Reshaping a nanobody against a nuclear transport factor 2 family protein

The surface that this binder covers is made of strands bearing aromatic side chains, together with loops that mix charged and nonpolar residues. It belongs to a nuclear transport factor 2 family protein from a Solirubrobacterales bacterium, and the sequence shown may be a single domain. All structures and binding outcomes here come from computational prediction, not from measurement.

Target sequence: MTPEEKVAREFVSTFNRSELDAFVELLDPEVEIHGMRGLKKGPEEARSWATKKPGGVQQTILIEACESAADRVLLEVKREWRWEEDDELAYTDELFWLFGMRNEKVLSWRPFEDPEEARTAFDA

Starting nanobody: DVQLVESGGGVVQPGGSLRLSCVASGYMYKRVLMGWYRQAPGKEREKVAHIFSGINPIYADSAKGRFTISRDESKNTVYLQMNSLRPEDTAAYYCRALDFSIFEDYWGQGTLVTVSS

Predicted starting complex, target first:
């Protein structure tokens, strides 16, 4: 397991557990989070991004595959949303999470729904 | 942003029927779950039914066999058909849109349903 792959897996782990201090420690000071609601810059904006969720549901990211090359990591993930009140599955989908790394820290995070777009971005 | 407007509430006798409508306006991303919730006096708001992209509706136990949720994509409208109504169904009924693409949570203002003799 490369250092970059380890950092990406820790990003997912701390995100899932809402361990936000540990999460922020994985981030480069110039990190860019390409969130669905706009670009977040720097560790404090990334912390805020990591806490957002719809009411009454909990998100869990499951890693299904991992590929790394140089300073990039591509995760294939299954995202599960479960109702907090009874832990029943509310919604699930598949995504691709592309990480750019620098000095064993996350410099960028970008999601893709389309596997061909994710592959193109990873190979670029 | 999404705006939700409910209608169709009213007063009915036990055993009666009502059809609630929820019209969504504004643009929505694709991964949106639509649903109905209710809150009876003195109780917490509870799920009644939800639907995603017109497939596999899910119902609370109290609604199964009596209520049907459906969606008309051409009208951006979600319906709750409520049959065999009972006094315990008396509540304010709220429409909810849960957008898993952008993590947004939209609520209507509610429509009152009263079931009484």

Residues are numbered sequentially along each chain, not by an antibody scheme. The target's strands present W81, W83 and Y91, and its loops present M36, R37 and the stretch from K52 to G55. The starting binder meets them with its three variable loops, CDR1 to CDR3, and with framework residue K47. Each trial edits the baseline, the best design so far.

Trial 1. The S101L, I102F and F103W variant, edited in CDR3, is predicted to bind about as well as the baseline. Binder L101 and F102 both settle against target M36, and W103 adds target W49 and K52 to the old ring's partners, P54 and W81. Meanwhile, binder R31 loses its contacts with target Y91 and its salt bridge to D93. The gains and losses may cancel, and the edits are not kept.

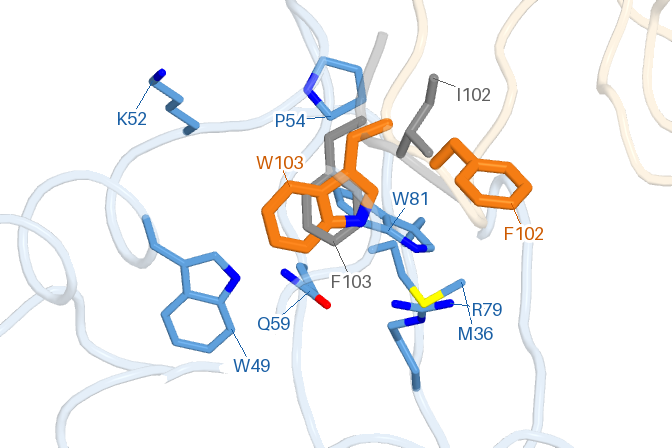
Binder edits F103W and I102F near target M36, W49, P54 and W81, with old side chains gray, new ones orange and target residues blue. These views use one predicted model apiece and draw its polar contacts as dashes; the description keeps to bonds found in a majority of the models.

Trial 2. The computed outcome of F100M with F103Q is a loss of binding. In the baseline, both phenylalanines lie against target W81, with binder F100 also reaching target Y91 and binder F103 reaching target P54. The variant cannot be placed reliably, so its contacts are unknown. Removing both rings probably weakens a hydrophobic cluster, though neither edit can be blamed alone. Both are dropped.

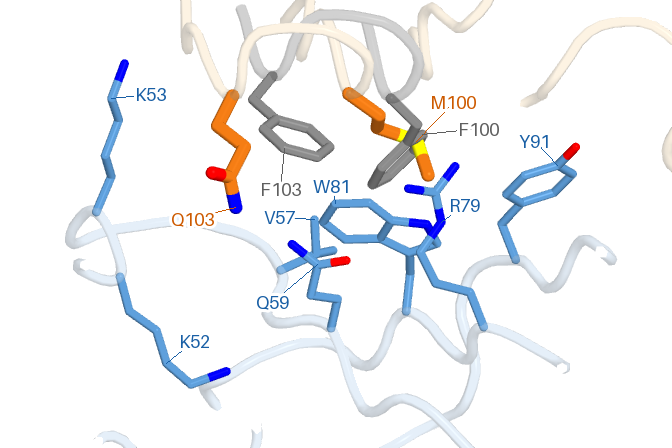
Binder edits F103Q and F100M near target Q59, W81 and Y91.

Trial 3. In the prediction, L98V with E104L appears neutral. The shorter valine at binder position 98 keeps target P54 but no longer reaches W83. Binder L104 rests against target R37, where the glutamate formed a salt bridge. Neighbouring CDR3 residues pick up contacts, including F100 with target V57, which may compensate. The baseline is unchanged.

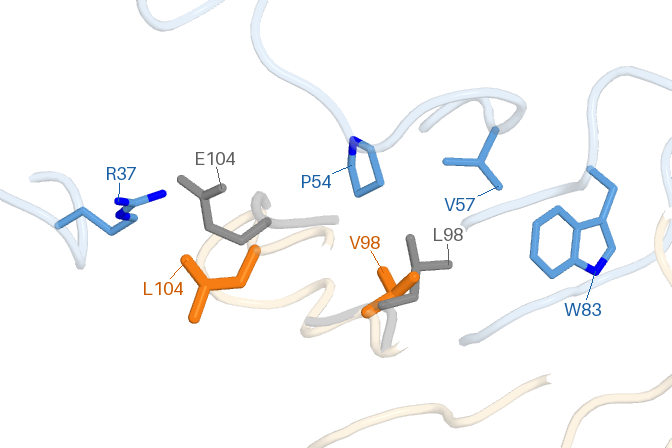
Binder edits L98V and E104L beside target R37, P54, V57 and W83.

Trial 4. F103Y with E104G leaves the binder's modelled hold on the target tighter. Binder Y103 preserves the ring's packing against target P54 and W81, and its added hydroxyl allows a hydrogen bond to target Q59. Binder G104 gives up the salt bridge to target R37. The gain could come from the new bond, from the backbone freedom of glycine, or from both. Both edits enter the baseline.

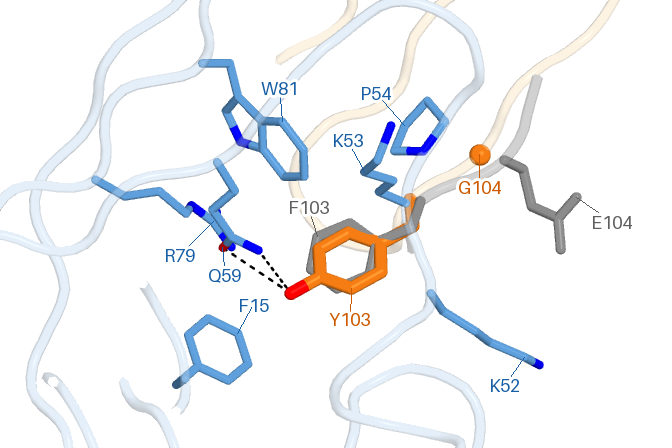
Binder edits F103Y and E104G near target P54, Q59 and W81.

Trial 5. The predicted effect of L98E with Y106S is strongly unfavorable for binding. In the baseline, binder L98 sits against target P54 and W83, while binder Y106 only grazes target R37. No dependable binding geometry emerges for the variant. Burying a carboxylate between nonpolar rings is likely to be costly, although losing the tyrosine may also matter. Neither edit is kept.

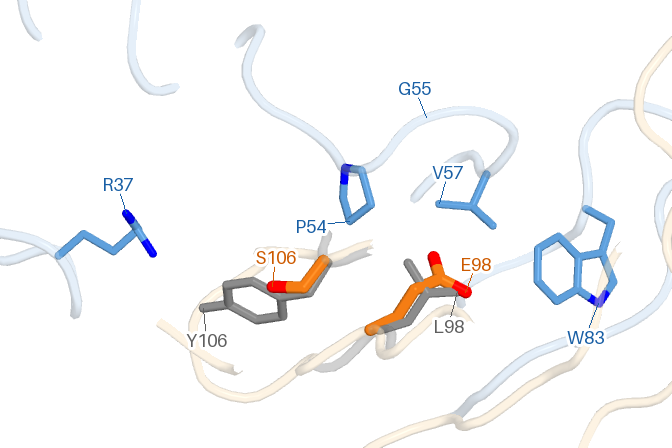
Binder edits L98E and Y106S, overlaid on the earlier design's pose, near target R37, P54 and W83.

Trial 6. The R96K and D105E substitutions greatly reduce predicted affinity. Binder R96 and D105 both hydrogen-bond to the backbone of target G55 in the baseline, and the variant's placement is uncertain. Each edit preserves charge, so the likely problem is geometry: bonding to a backbone requires the right reach and angle. The baseline stands.

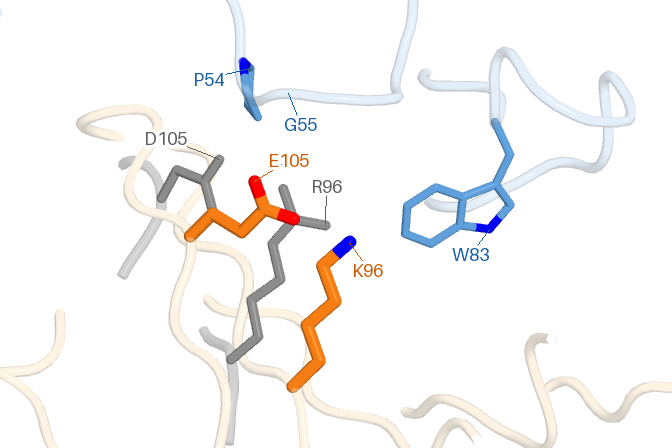
Binder edits R96K and D105E near target P54, G55 and W83.

Trial 7. The F52V and I102Y variant is expected to bind more tightly than the baseline. Both positions keep their partners: binder V52 in CDR2 touches target Y91, and binder Y102 touches target M36. Elsewhere, binder Y103 gains target R37 and K53, while binder D105 lets go of target P54 and G55. CDR3 may be seating itself better, and those D105 contacts seem dispensable here. Both edits are carried forward.

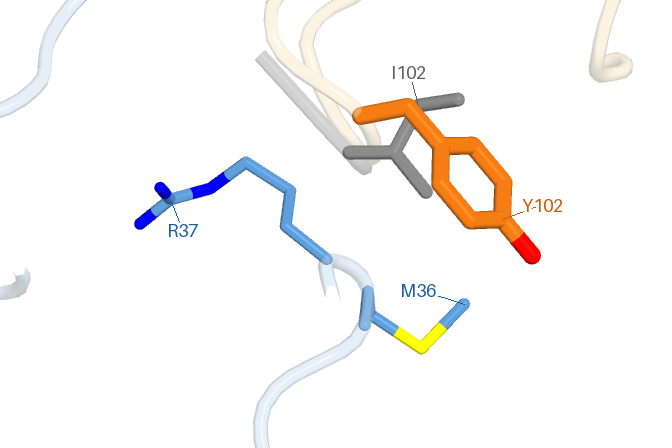
Binder edit I102Y beside target M36 and R37.

Trial 8. The modelled result of M28L with F100L is an improvement. Binder L100 retains target W81 and Y91 and adds P54, although binder L98 slips off target W83. A branched aliphatic side chain can therefore replace the ring in this hydrophobic patch. Binder position 28 makes no lasting contact before or after, so F100L is the likelier cause, but it is not tested alone. Both edits are kept.

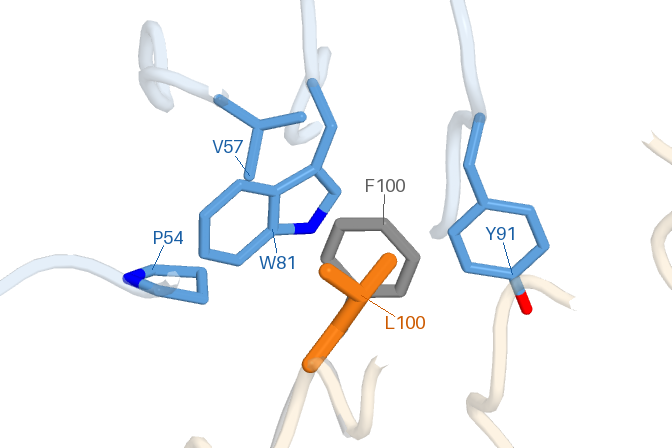
Binder edit F100L among target P54, V57, W81 and Y91.

Trial 9. D99Y with Y103H appears to compromise predicted binding severely. Binder Y103 is a hub in the baseline, touching target R37, K52, K53, P54 and W81 and hydrogen-bonding to Q59. Binder D99 merely brushes target P54. The variant has no trustworthy docked structure. Histidine may be too small and polar to fill the tyrosine's place, or bulk at position 99 may distort the loop. The edits are discarded.

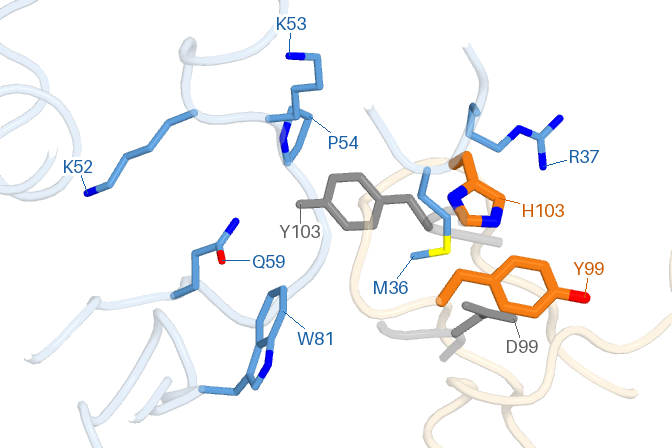
Binder edits Y103H and D99Y near target R37, P54, Q59 and W81.

Trial 10. K30Y with Y102G leaves the predicted hold much looser. In CDR1, binder Y30 replaces the lysine's salt bridge to target E113 with a hydrogen bond and packing, and also reaches target M36. Binder G102 loses M36, while binder L100 and Y103 lose target P54 and K53, respectively. The missing charge pair and a less supported CDR3 are both plausible causes. The baseline stays.

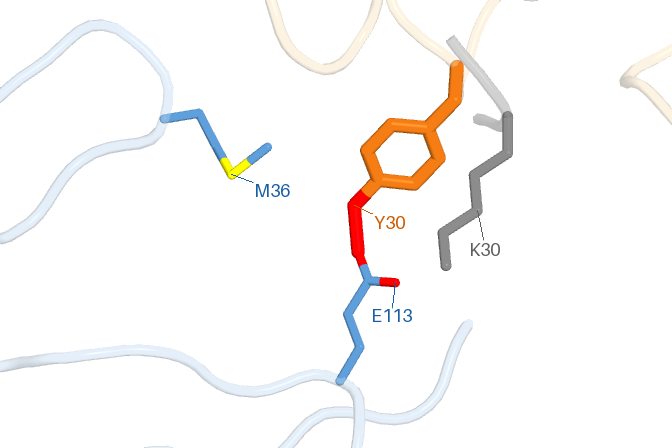
Binder edit K30Y beside target M36 and E113.

Trial 11. The computed effect of R96E with L98E is highly unfavorable. In the baseline, binder R96 donates a hydrogen bond to the backbone of target G55, and binder L98 lies against target P54 and V57. The variant's contacts cannot be assigned, but a charged glutamate is suited to neither role. Both variants containing L98E fare badly, which implicates it without isolating it. Neither edit is retained.

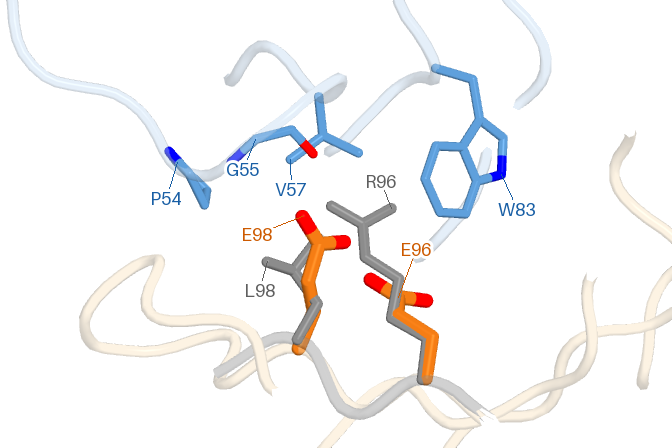
Binder edits L98E and R96E, overlaid on the earlier design's pose, near target P54, G55, V57 and W83.

Trial 12. The Y29S and S101D substitutions enhance predicted affinity. Binder D101 rests against target M36, which the serine only skimmed, and binder position 29 has no stable contact in either form. Several interactions disappear, including the hydrogen bond from binder Y103 to target Q59. The contacts do not readily explain this gain. Both edits join the baseline.

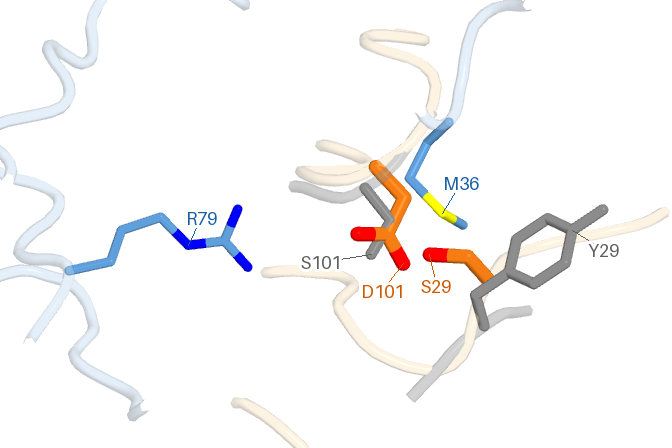
Binder edits S101D and Y29S, shown with target M36 and R79.

Trial 13. The N56H, P57I and L98V variant is expected to bind much like the baseline. In CDR2, binder H56 newly touches target Y91 and hydrogen-bonds to the backbone of target A90, but binder I55 loses Y91. Binder position 57 stays out of contact, and V98 keeps target P54 while losing target V57. Binder Y103 regains its bond to target Q59. These exchanges seem to balance, and the edits are left behind.

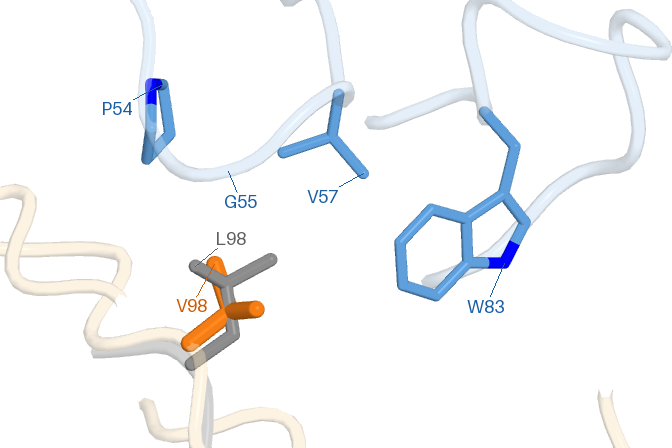
Binder edit L98V near target P54, G55, V57 and W83.

Trial 14. The predicted outcome of V32T, L33I and I58G is better binding. Binder I33 lies against target W83 as the leucine did, and binder position 32 still has no regular partner. Binder G58 gives up target A90, and binder K47 loses its salt bridges to target E85 and D86. These contact changes do not account for the improvement. All three edits are carried forward.

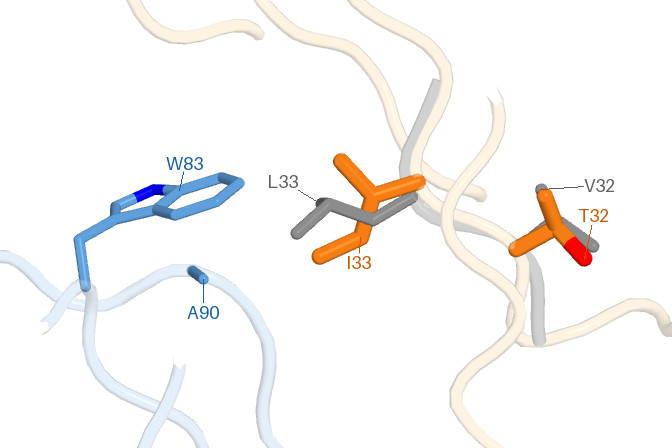
Binder edits L33I and V32T, shown with target W83 and A90.

Trial 15. S53N, N56H and L98V together appear to weaken modelled binding. Binder position 53 only brushes target Y91 before and after, and binder H56 finds no steady partner this time. Binder V98 hardly reaches target P54 and V57, where the leucine was seated. That lost packing may matter, but L98V also occurs in two neutral trials, so any cost seems to depend on its surroundings. The edits are not kept.

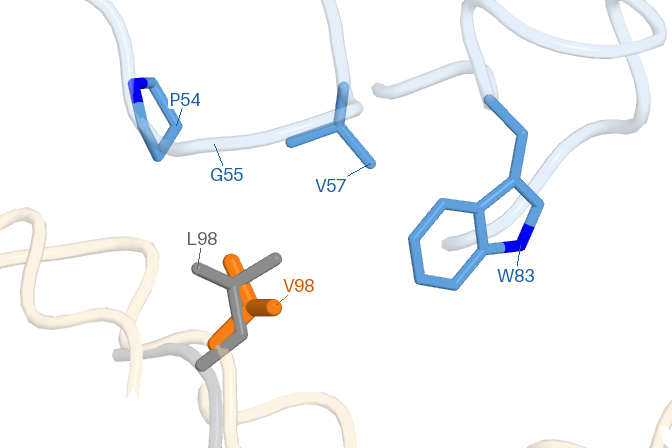
Binder edit L98V with target P54, G55, V57 and W83.

The best design is the one from trial 14, which is predicted to bind far better than the start. It carries M28L, Y29S, V32T, L33I, F52V, I58G, F100L, S101D, I102Y, F103Y and E104G.

Final nanobody: DVQLVESGGGVVQPGGSLRLSCVASGYLSKRTIMGWYRQAPGKEREKVAHIVSGINPGYADSAKGRFTISRDESKNTVYLQMNSLRPEDTAAYYCRALDLDYYGDYWGQGTLVTVSS

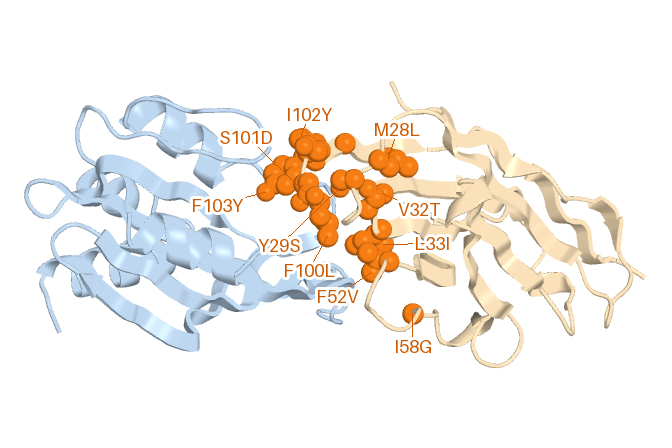
The whole final complex, with the target pale blue, the binder pale orange and side chains that differ from the start as orange spheres.

Because every trial combines edits, preferences at single positions remain inferences. The predictions favor a hydrophobic CDR3 core over target P54, V57, W81 and Y91, with leucines at binder positions 98 and 100 and a large aromatic residue, tyrosine in the best design, at 103. Beside this core, binder D101 and Y102 cover target M36, and binder R96 bonds to the backbone of target G55. Binder I33, K47 and H50 pack around target W83, nonpolar V52 and I55 of the binder meet target Y91, and positive charges at binder positions 30 and 31 complement target E113 and D93.

The predictions disfavor variants with glutamate at binder position 98, a smaller polar residue at 103, a replacement for R96, or the joint loss of K30 and Y102. By contrast, the salt bridges from binder E104 and K47 can be given up while predicted binding improves, so the core deserves protection first.